# Nanobody mutations against a lipocalin-like protein

The target is a lipocalin-like domain-containing protein from a Crocinitomicaceae bacterium.

Target sequence: MKSTKEKKINLFKLNFSVLGLLTLMTYSCTKSLEHKLIGNWEIEAVSWEGNEKIEVPSEDRYFLQLKKSNGKLIFSDDEQKGTWSIEDSILSLESIPVCTTYVDSIFLINDAFGNSSLMLKNGDQKLGIVSSKGIEPEKIIYSMNLLYVNQTSLELYADGHSYYYKKIR

Starting nanobody, numbered sequentially rather than by an antibody scheme: QVQLQESGGGLVQAGGSLRLSCAVSGITFSTAILYWYRQAPGKQRELVAIITSGGTTYYADSAKGRFTISRDNTKNTVYLQMDNLKPEDTAVYYCNALRRYQQYWGQGTQVTVSS

Structure prediction before any mutation:
Amino acid sequence: MKSTKEKKINLFKLNFSVLGLLTLMTYSCTKSLEHKLIGNWEIEAVSWEGNEKIEVPSEDRYFLQLKKSNGKLIFSDDEQKGTWSIEDSILSLESIPVCTTYVDSIFLINDAFGNSSLMLKNGDQKLGIVSSKGIEPEKIIYSMNLLYVNQTSLELYADGHSYYYKKIR
Amino acid sequence: QVQLQESGGGLVQAGGSLRLSCAVSGITFSTAILYWYRQAPGKQRELVAIITSGGTTYYADSAKGRFTISRDNTKNTVYLQMDNLKPEDTAVYYCNALRRYQQYWGQGTQVTVSS
Repeated sequence: MKSTKEKKINLFKLNFSVLGLLTLMTYSCTKSLEHKLIGNWEIEAVSWEGNEKIEVPSEDRYFLQLKKSNGKLIFSDDEQKGTWSIEDSILSLESIPVCTTYVDSIFLINDAFGNSSLMLKNGDQKLGIVSSKGIEPEKIIYSMNLLYVNQTSLELYADGHSYYYKKIR
Repeated sequence: QVQLQESGGGLVQAGGSLRLSCAVSGITFSTAILYWYRQAPGKQRELVAIITSGGTTYYADSAKGRFTISRDNTKNTVYLQMDNLKPEDTAVYYCNALRRYQQYWGQGTQVTVSS
């Protein structure tokens, strides 16, 4: 009986082709979102739980710069710098403070097992740990849901707050 | 590393007053937007008051005229002055600090208004 088994060999070929197409489609959709997100974004307003927007005062407005440089996705906001990614409609910003903040103090840390390490700080801000295992920089990750993006507007959401940005030139 | 610590809650008779405080550390307080929320048992958390970094305030209708939000940037502290308290103001009160794309919550302080 040469029925569905032989056609499954053809389906096996088709399955590889379909998987390749799905991978390309997924990759293409991700690249489209990256392209839309690239830009300089000025915060305009925030809102809580869908309430009316509260305008951010002009003196407290900040810029979220999202760019692609030499194949890397780089973010900055005038106080910190790092990388960004977009996956499953989640925008993630990974800040590494030691990259933008000088060390002003160092503390010796001894654990209960006799291991020693150095905690690097600037003021009260922890910048990282140095030990025999190497350097473990402090990382700060911000994850926000992407609600909307077009040529002029960006809307993000996290933990009950919506953030409304406009693209600047 | 970031901490928000509420204080000043307690039991008070209807018509009385309380002042809540929230001390904030680990972020740049002067540029944060500060919020007070409350949650009564079995209810959703609701906004009470907002103060922006520039000092502009917003109040929920239930708080207007009775509650006053204020901030002291030298002490990294936000306050909620609650006057003419009513039994329906009974809730856990939470402070929240929004600094750019980060927000932080305190653990809450209980306010109980007896009739």

All structures and outcomes described here are computed, and none is measured experimentally.

## 1. Design with S53F and Y101F

With S53F in CDR2 and Y101F in CDR3, predicted affinity falls sharply. In the parent sequence, Ser53 hydrogen-bonds to target Asp60, while Tyr101 lies against target Tyr62, Leu93, Tyr142 and Met144 and hydrogen-bonds to Asp77 and Gln80. Both mutations remove a hydroxyl, but the variant has no reliable modelled complex, and their effects cannot be separated.

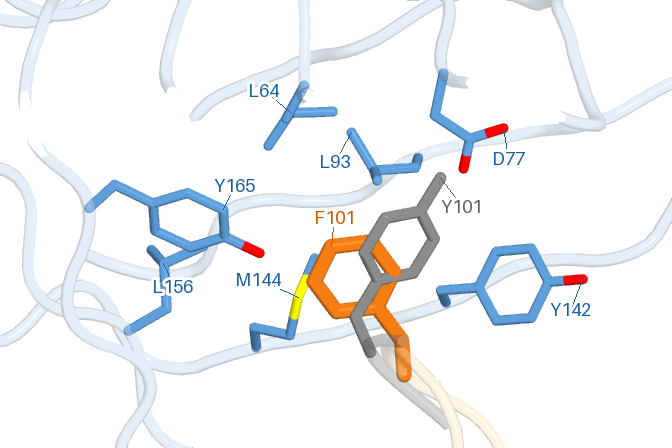
Y101F, with the old side chain in gray, the new one in orange and target residues, including Asp77, Leu93 and Tyr142, in blue. Throughout, dashed lines are the polar contacts of just the one model drawn; only those that persist from model to model count as bonds in the text.

## 2. Design with R100K and Y101S

The CDR3 pair R100K and Y101S is expected to give a much weaker binder. The parent's Arg100 forms salt bridges with target Asp77, Asp78 and Glu79. Lysine keeps the charge but lacks the broad guanidinium group, and serine gives up the ring at position 101. Either could matter, as the variant's binding mode is unresolved.

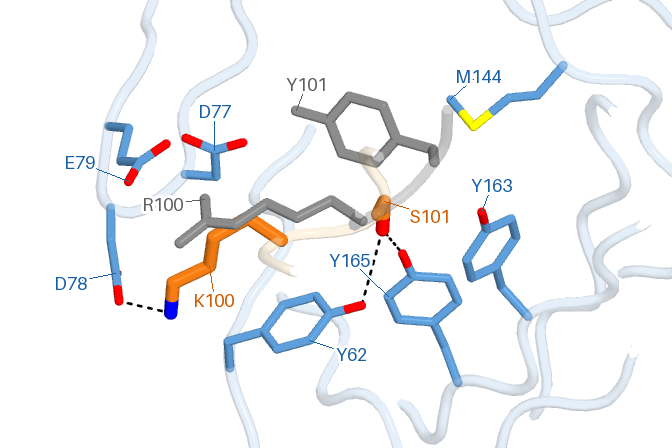
R100K and Y101S near target Tyr62, Asp77, Asp78 and Glu79.

## 3. Design with Y101T

Y101T alone has a strongly negative predicted effect, and no dependable complex emerges. Threonine retains a hydroxyl, but it is probably too short to fill the space among target Tyr62, Leu93, Tyr142 and Met144 or to reach the tyrosine's polar partners.

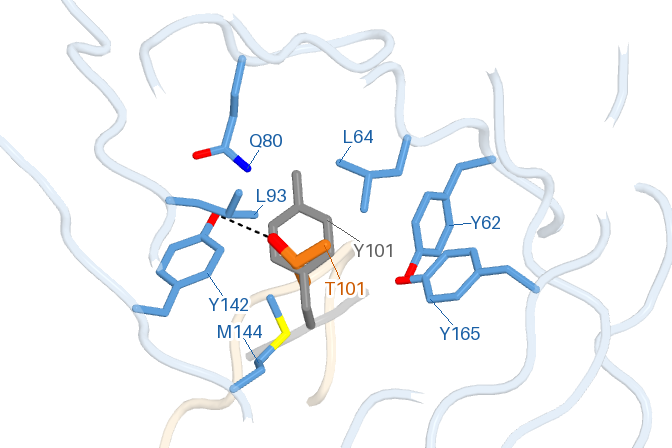
Y101T with target Tyr62, Leu93, Tyr142 and Met144.

## 4. Design with R100G and Q102G

Predicted affinity falls steeply when R100G is combined with Q102G. The mutations remove the arginine's salt bridges and the side chain with which binder Gln102 hydrogen-bonds to target Tyr142. Glycines may also loosen CDR3, although the variant's placement is too uncertain to tell.

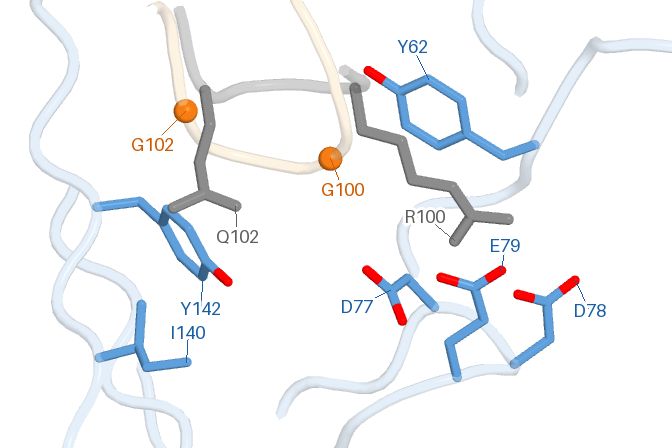
R100G and Q102G, laid onto the parent's pose, near target Asp77, Glu79 and Tyr142.

## 5. Design with Q102W

Q102W is expected to be a far weaker binder. Tryptophan replaces the flexible amide that meets target Tyr142 with a large, rigid ring system. A poor steric fit is plausible, but there is no trustworthy model of the complex to confirm it.

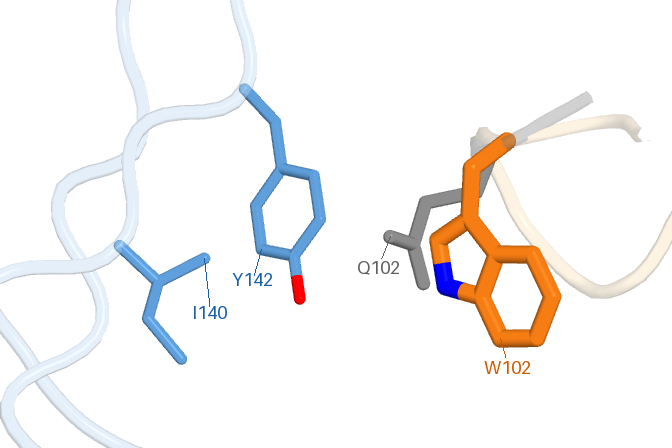
Q102W beside target Ile140 and Tyr142.

## 6. Design with T31S and Q103S

With T31S in CDR1 and Q103S in CDR3, predicted affinity rises. Binder residue 31 only grazes target Asp60 before and after. Gln103 hydrogen-bonds to target His161 and the backbone of Ala158 and Asp159, whereas Ser103 touches Asp159 and His161 only lightly.

Meanwhile, binder Asn96 gains a hydrogen bond to His161, and binder Leu98 comes to rest against it. The shorter side chain may let these neighbours approach, though the result belongs to the pair. Both mutations enter the parent sequence.

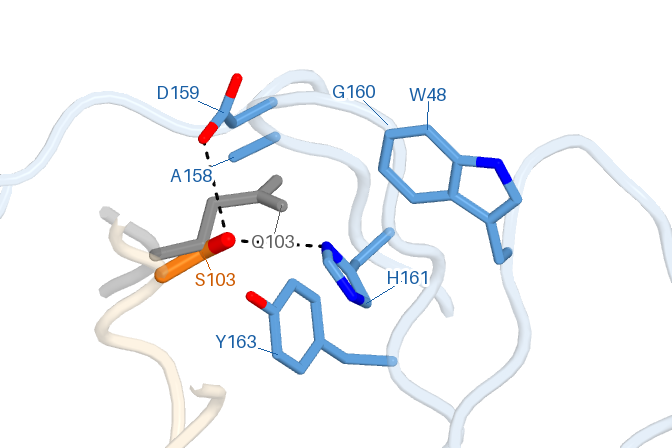
Q103S with target Ala158, Asp159 and His161.

## 7. Design with T52K and Y101N

The predicted effect of T52K with Y101N is strongly negative. In CDR2, Thr52 makes only marginal contact with target Ile54 and Pro57, and lysine brings a long, charged chain to these nonpolar residues. Asparagine lacks the aromatic surface of binder Tyr101, which in this parent also meets target Tyr163. The variant cannot be placed reliably, so the cause remains open.

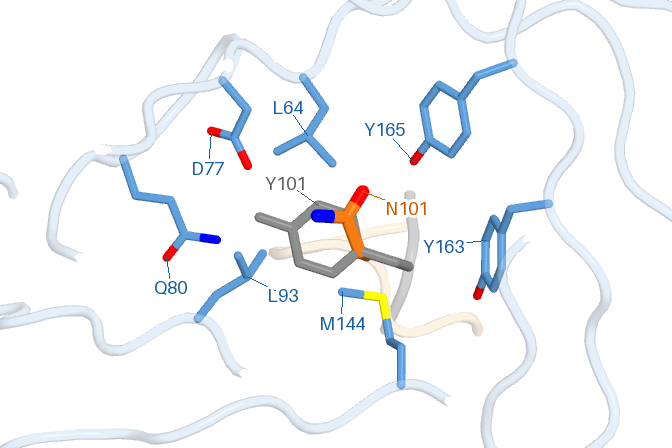
Y101N with target Asp77, Leu93, Met144 and Tyr163.

## 8. Design with R100H

R100H is expected to be a weaker binder. His100 still lies against target Tyr62 and forms a hydrogen bond to Asp77, but the salt bridges to Asp77, Asp78 and Glu79 disappear. A new bond from the backbone of binder Ser53 to target Asp60 does not make up the difference. A shorter, mostly neutral side chain appears less suited to this acidic cluster.

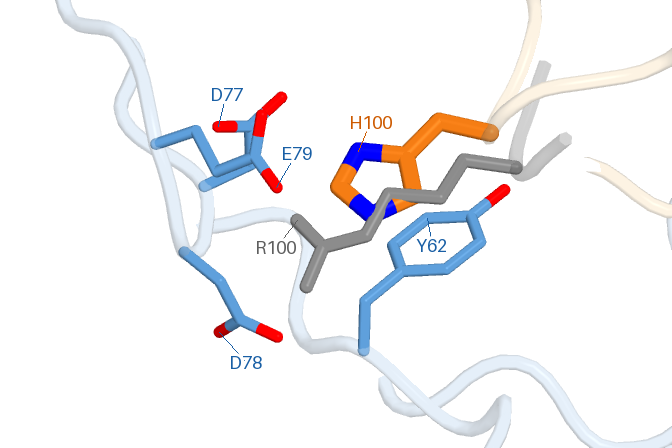
R100H with target Tyr62, Asp77, Asp78 and Glu79.

## 9. Design with R100N and Y101N

Predicted affinity falls markedly for R100N with Y101N, and the complex is left undefined. Small neutral amides replace both the charge facing the target's acidic cluster and the ring beside Leu93 and Met144. The loss agrees with earlier changes at either position.

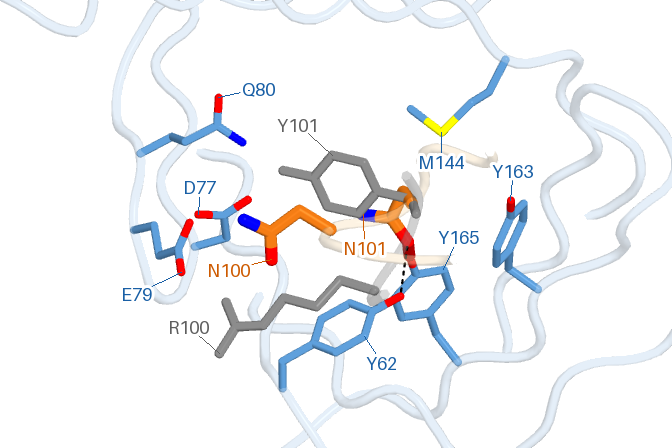
R100N and Y101N near target Tyr62, Asp77, Glu79 and Met144.

## 10. Design with S31G and Y101F

Together, S31G and Y101F have a negative predicted effect. Gly31 loses the serine's faint contact with target Asp60, while binder Thr52 gains contact with target Pro57. Phe101 stays against target Tyr62, Leu93, Tyr142 and Met144, but loses contact with Tyr163 and the hydrogen bonds to Asp77 and Gln80. The ring thus seems to preserve most of the fit and the hydroxyl to add to it, although S31G may share in the loss.

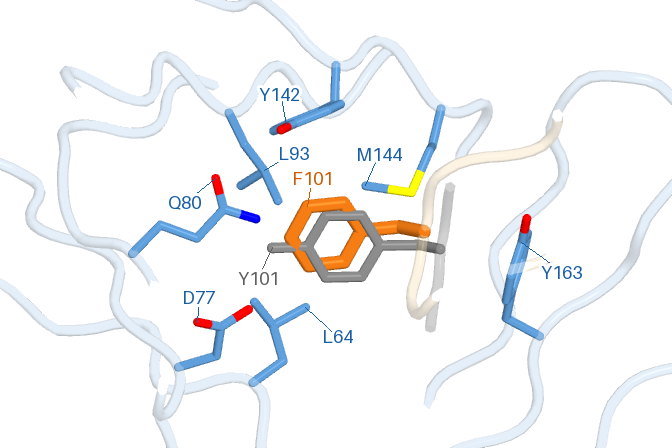
Y101F with target Asp77, Gln80, Leu93, Tyr142 and Met144.

## 11. Design with S53D

Predicted affinity falls with S53D. The serine's hydrogen bond to target Asp60 gives way to a close approach of like charges, which probably repel. CDR3 contacts also shift: binder Tyr101 gains target Leu64 but loses Gln80 and Tyr163, and binder Gln102 loses its hydrogen bond to target Tyr142.

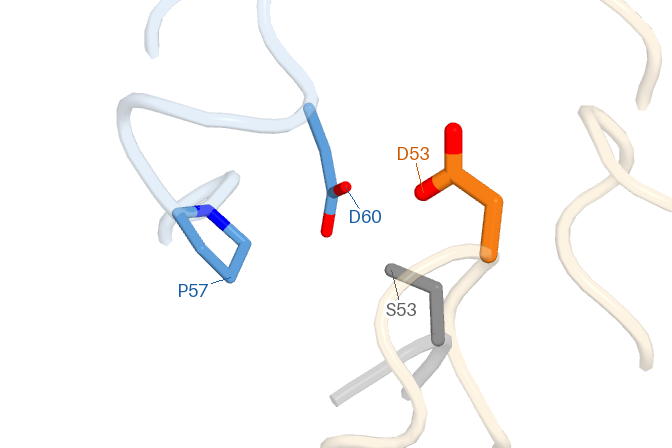
S53D beside target Pro57 and Asp60.

## 12. Design with Y35D and Y101N

Y35D in CDR1, combined with Y101N, is expected to give a much weaker binder. Position 35 trades contact with target His161 for a hydrogen bond to Trp48. Asn101 hydrogen-bonds to target Tyr165 and, through its backbone, to Tyr62, but the tyrosine's nonpolar contacts are gone. Binder Arg100 also loses its salt bridge to target Glu79, and binder Gln102 its bond to Tyr142. The new polar contacts seem a poor exchange for the buried ring, though neither mutation is isolated.

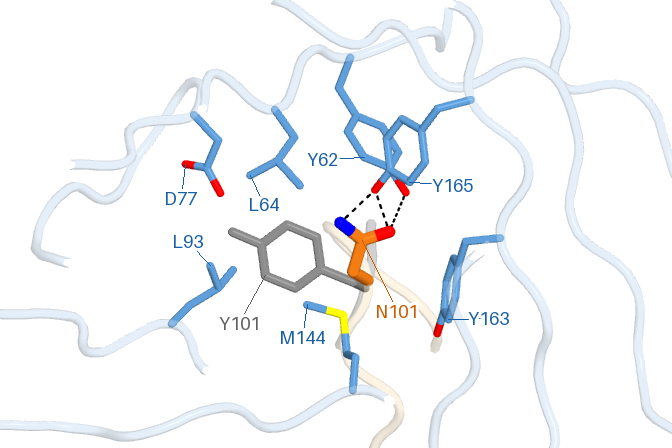
Y101N with target Tyr62, Leu93, Met144 and Tyr165.

## 13. Design with Y35S

Y35S has a positive predicted effect. Tyr35 rests against target His161, whereas the serine merely brushes Trp48. Binder Ile33 and Leu98 now both contact Trp48, and binder Tyr101 reaches target Leu64. Removing the bulky ring may allow closer hydrophobic packing, enough to outweigh the lost bond between binder Asn96 and His161 and the lost contacts of Tyr101 with Gln80 and Tyr163. Y35S joins T31S and Q103S in the parent sequence.

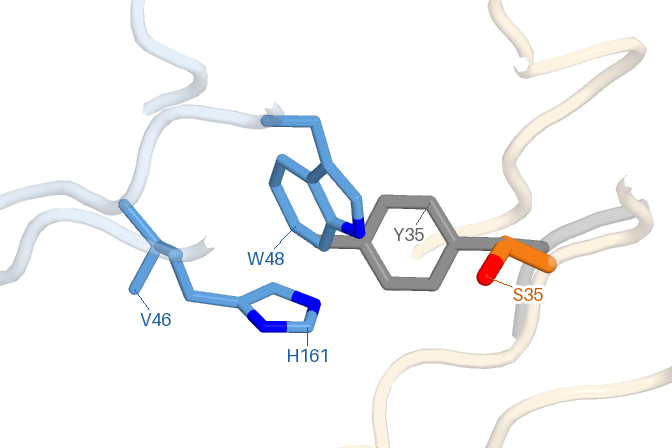
Y35S with target Val46, Trp48 and His161.

## 14. Design with G54M

With G54M in CDR2, predicted affinity falls sharply. Gly54 just reaches target Pro57 and Glu59. Methionine sits against Pro57, while binder Tyr101 loses a contact that it makes with target Phe75 in the current parent. These changes hardly explain so large a loss, and the loop may depend on glycine's backbone freedom.

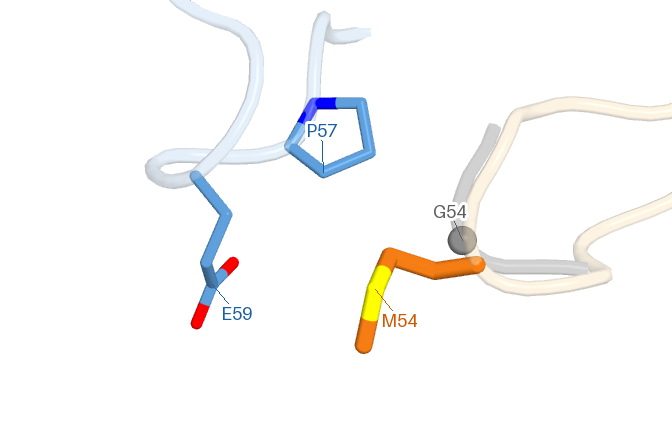
G54M beside target Pro57 and Glu59.

## 15. Design with R100F

R100F is expected to be a far weaker binder, and it yields no credible complex. Phenylalanine could in principle lie against target Tyr62, but it offers Asp77, Asp78 and Glu79 neither a charge nor a side-chain hydrogen bond. This may explain why the drop is larger than for histidine, although the parent sequences differ.

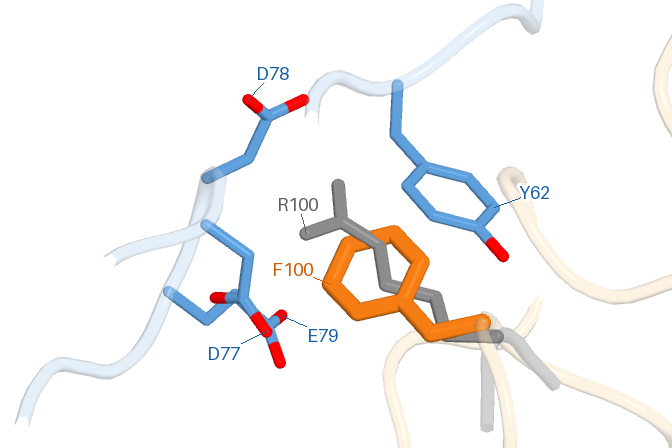
R100F with target Tyr62, Asp77, Asp78 and Glu79.

## 16. Design with S103Q

The predicted effect of S103Q, which restores the starting residue, is strongly negative. In the current parent, Ser103 hydrogen-bonds to target Asp159. Glutamine bonds to both Asp159 and His161 and lies against them, while binder Tyr101 loses contact with target Phe75. The richer local contacts do not account for the decline, but the longer side chain may disturb how CDR3 sits. This isolated change supports serine at position 103, and the parent sequence is kept.

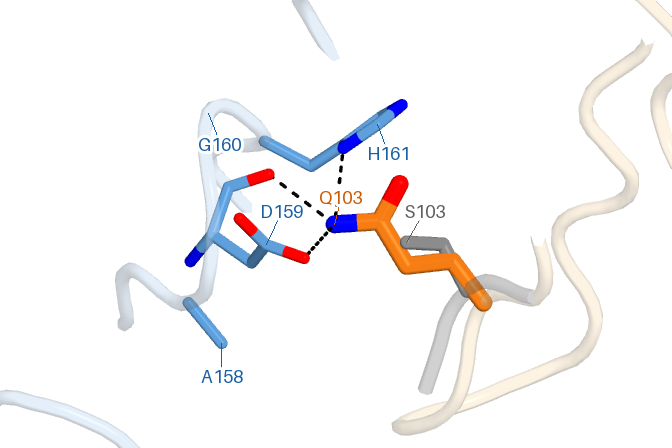
S103Q with target Ala158, Asp159 and His161.

## The best design and what the predictions favor

The best design is design 13, which carries T31S, Y35S and Q103S. It is expected to be a much stronger binder than the starting nanobody, and its interface is modelled with confidence.

Final sequence: QVQLQESGGGLVQAGGSLRLSCAVSGITFSSAILSWYRQAPGKQRELVAIITSGGTTYYADSAKGRFTISRDNTKNTVYLQMDNLKPEDTAVYYCNALRRYQSYWGQGTQVTVSS

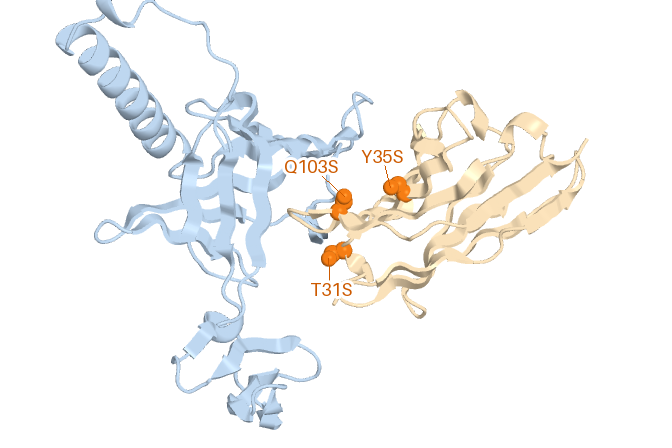
The whole final complex, with the target in pale blue, the binder in pale orange and the side chains that differ from the start as orange spheres.

The predictions favor an interface anchored by CDR3. Binder position 100 suits arginine, which pairs with target Asp77, Asp78 and Glu79, while neighbouring Arg99 also engages Glu79. Position 101 suits tyrosine, with its ring among target Tyr62, Leu64, Phe75, Leu93, Tyr142 and Met144 and a hydrogen bond to Asp77. Glutamine is preferred to tryptophan at position 102, beside target Tyr142.

A second, hydrophobic patch centres on target Trp48, which meets binder Ile33, Tyr37, Leu47, Ile50 and Leu98. Serine is favored at binder positions 35 and 103, probably because it leaves room for the surrounding residues to fit. In CDR2, the predictions prefer Ser53, which hydrogen-bonds to target Asp60, and Gly54. The contribution of Ser31 is never isolated.

The changes to avoid, on these predictions, are loss of the charge at binder position 100, loss of the ring or probably the hydroxyl at 101, an acidic residue at 53, and added bulk at 35, 54, 102 or 103.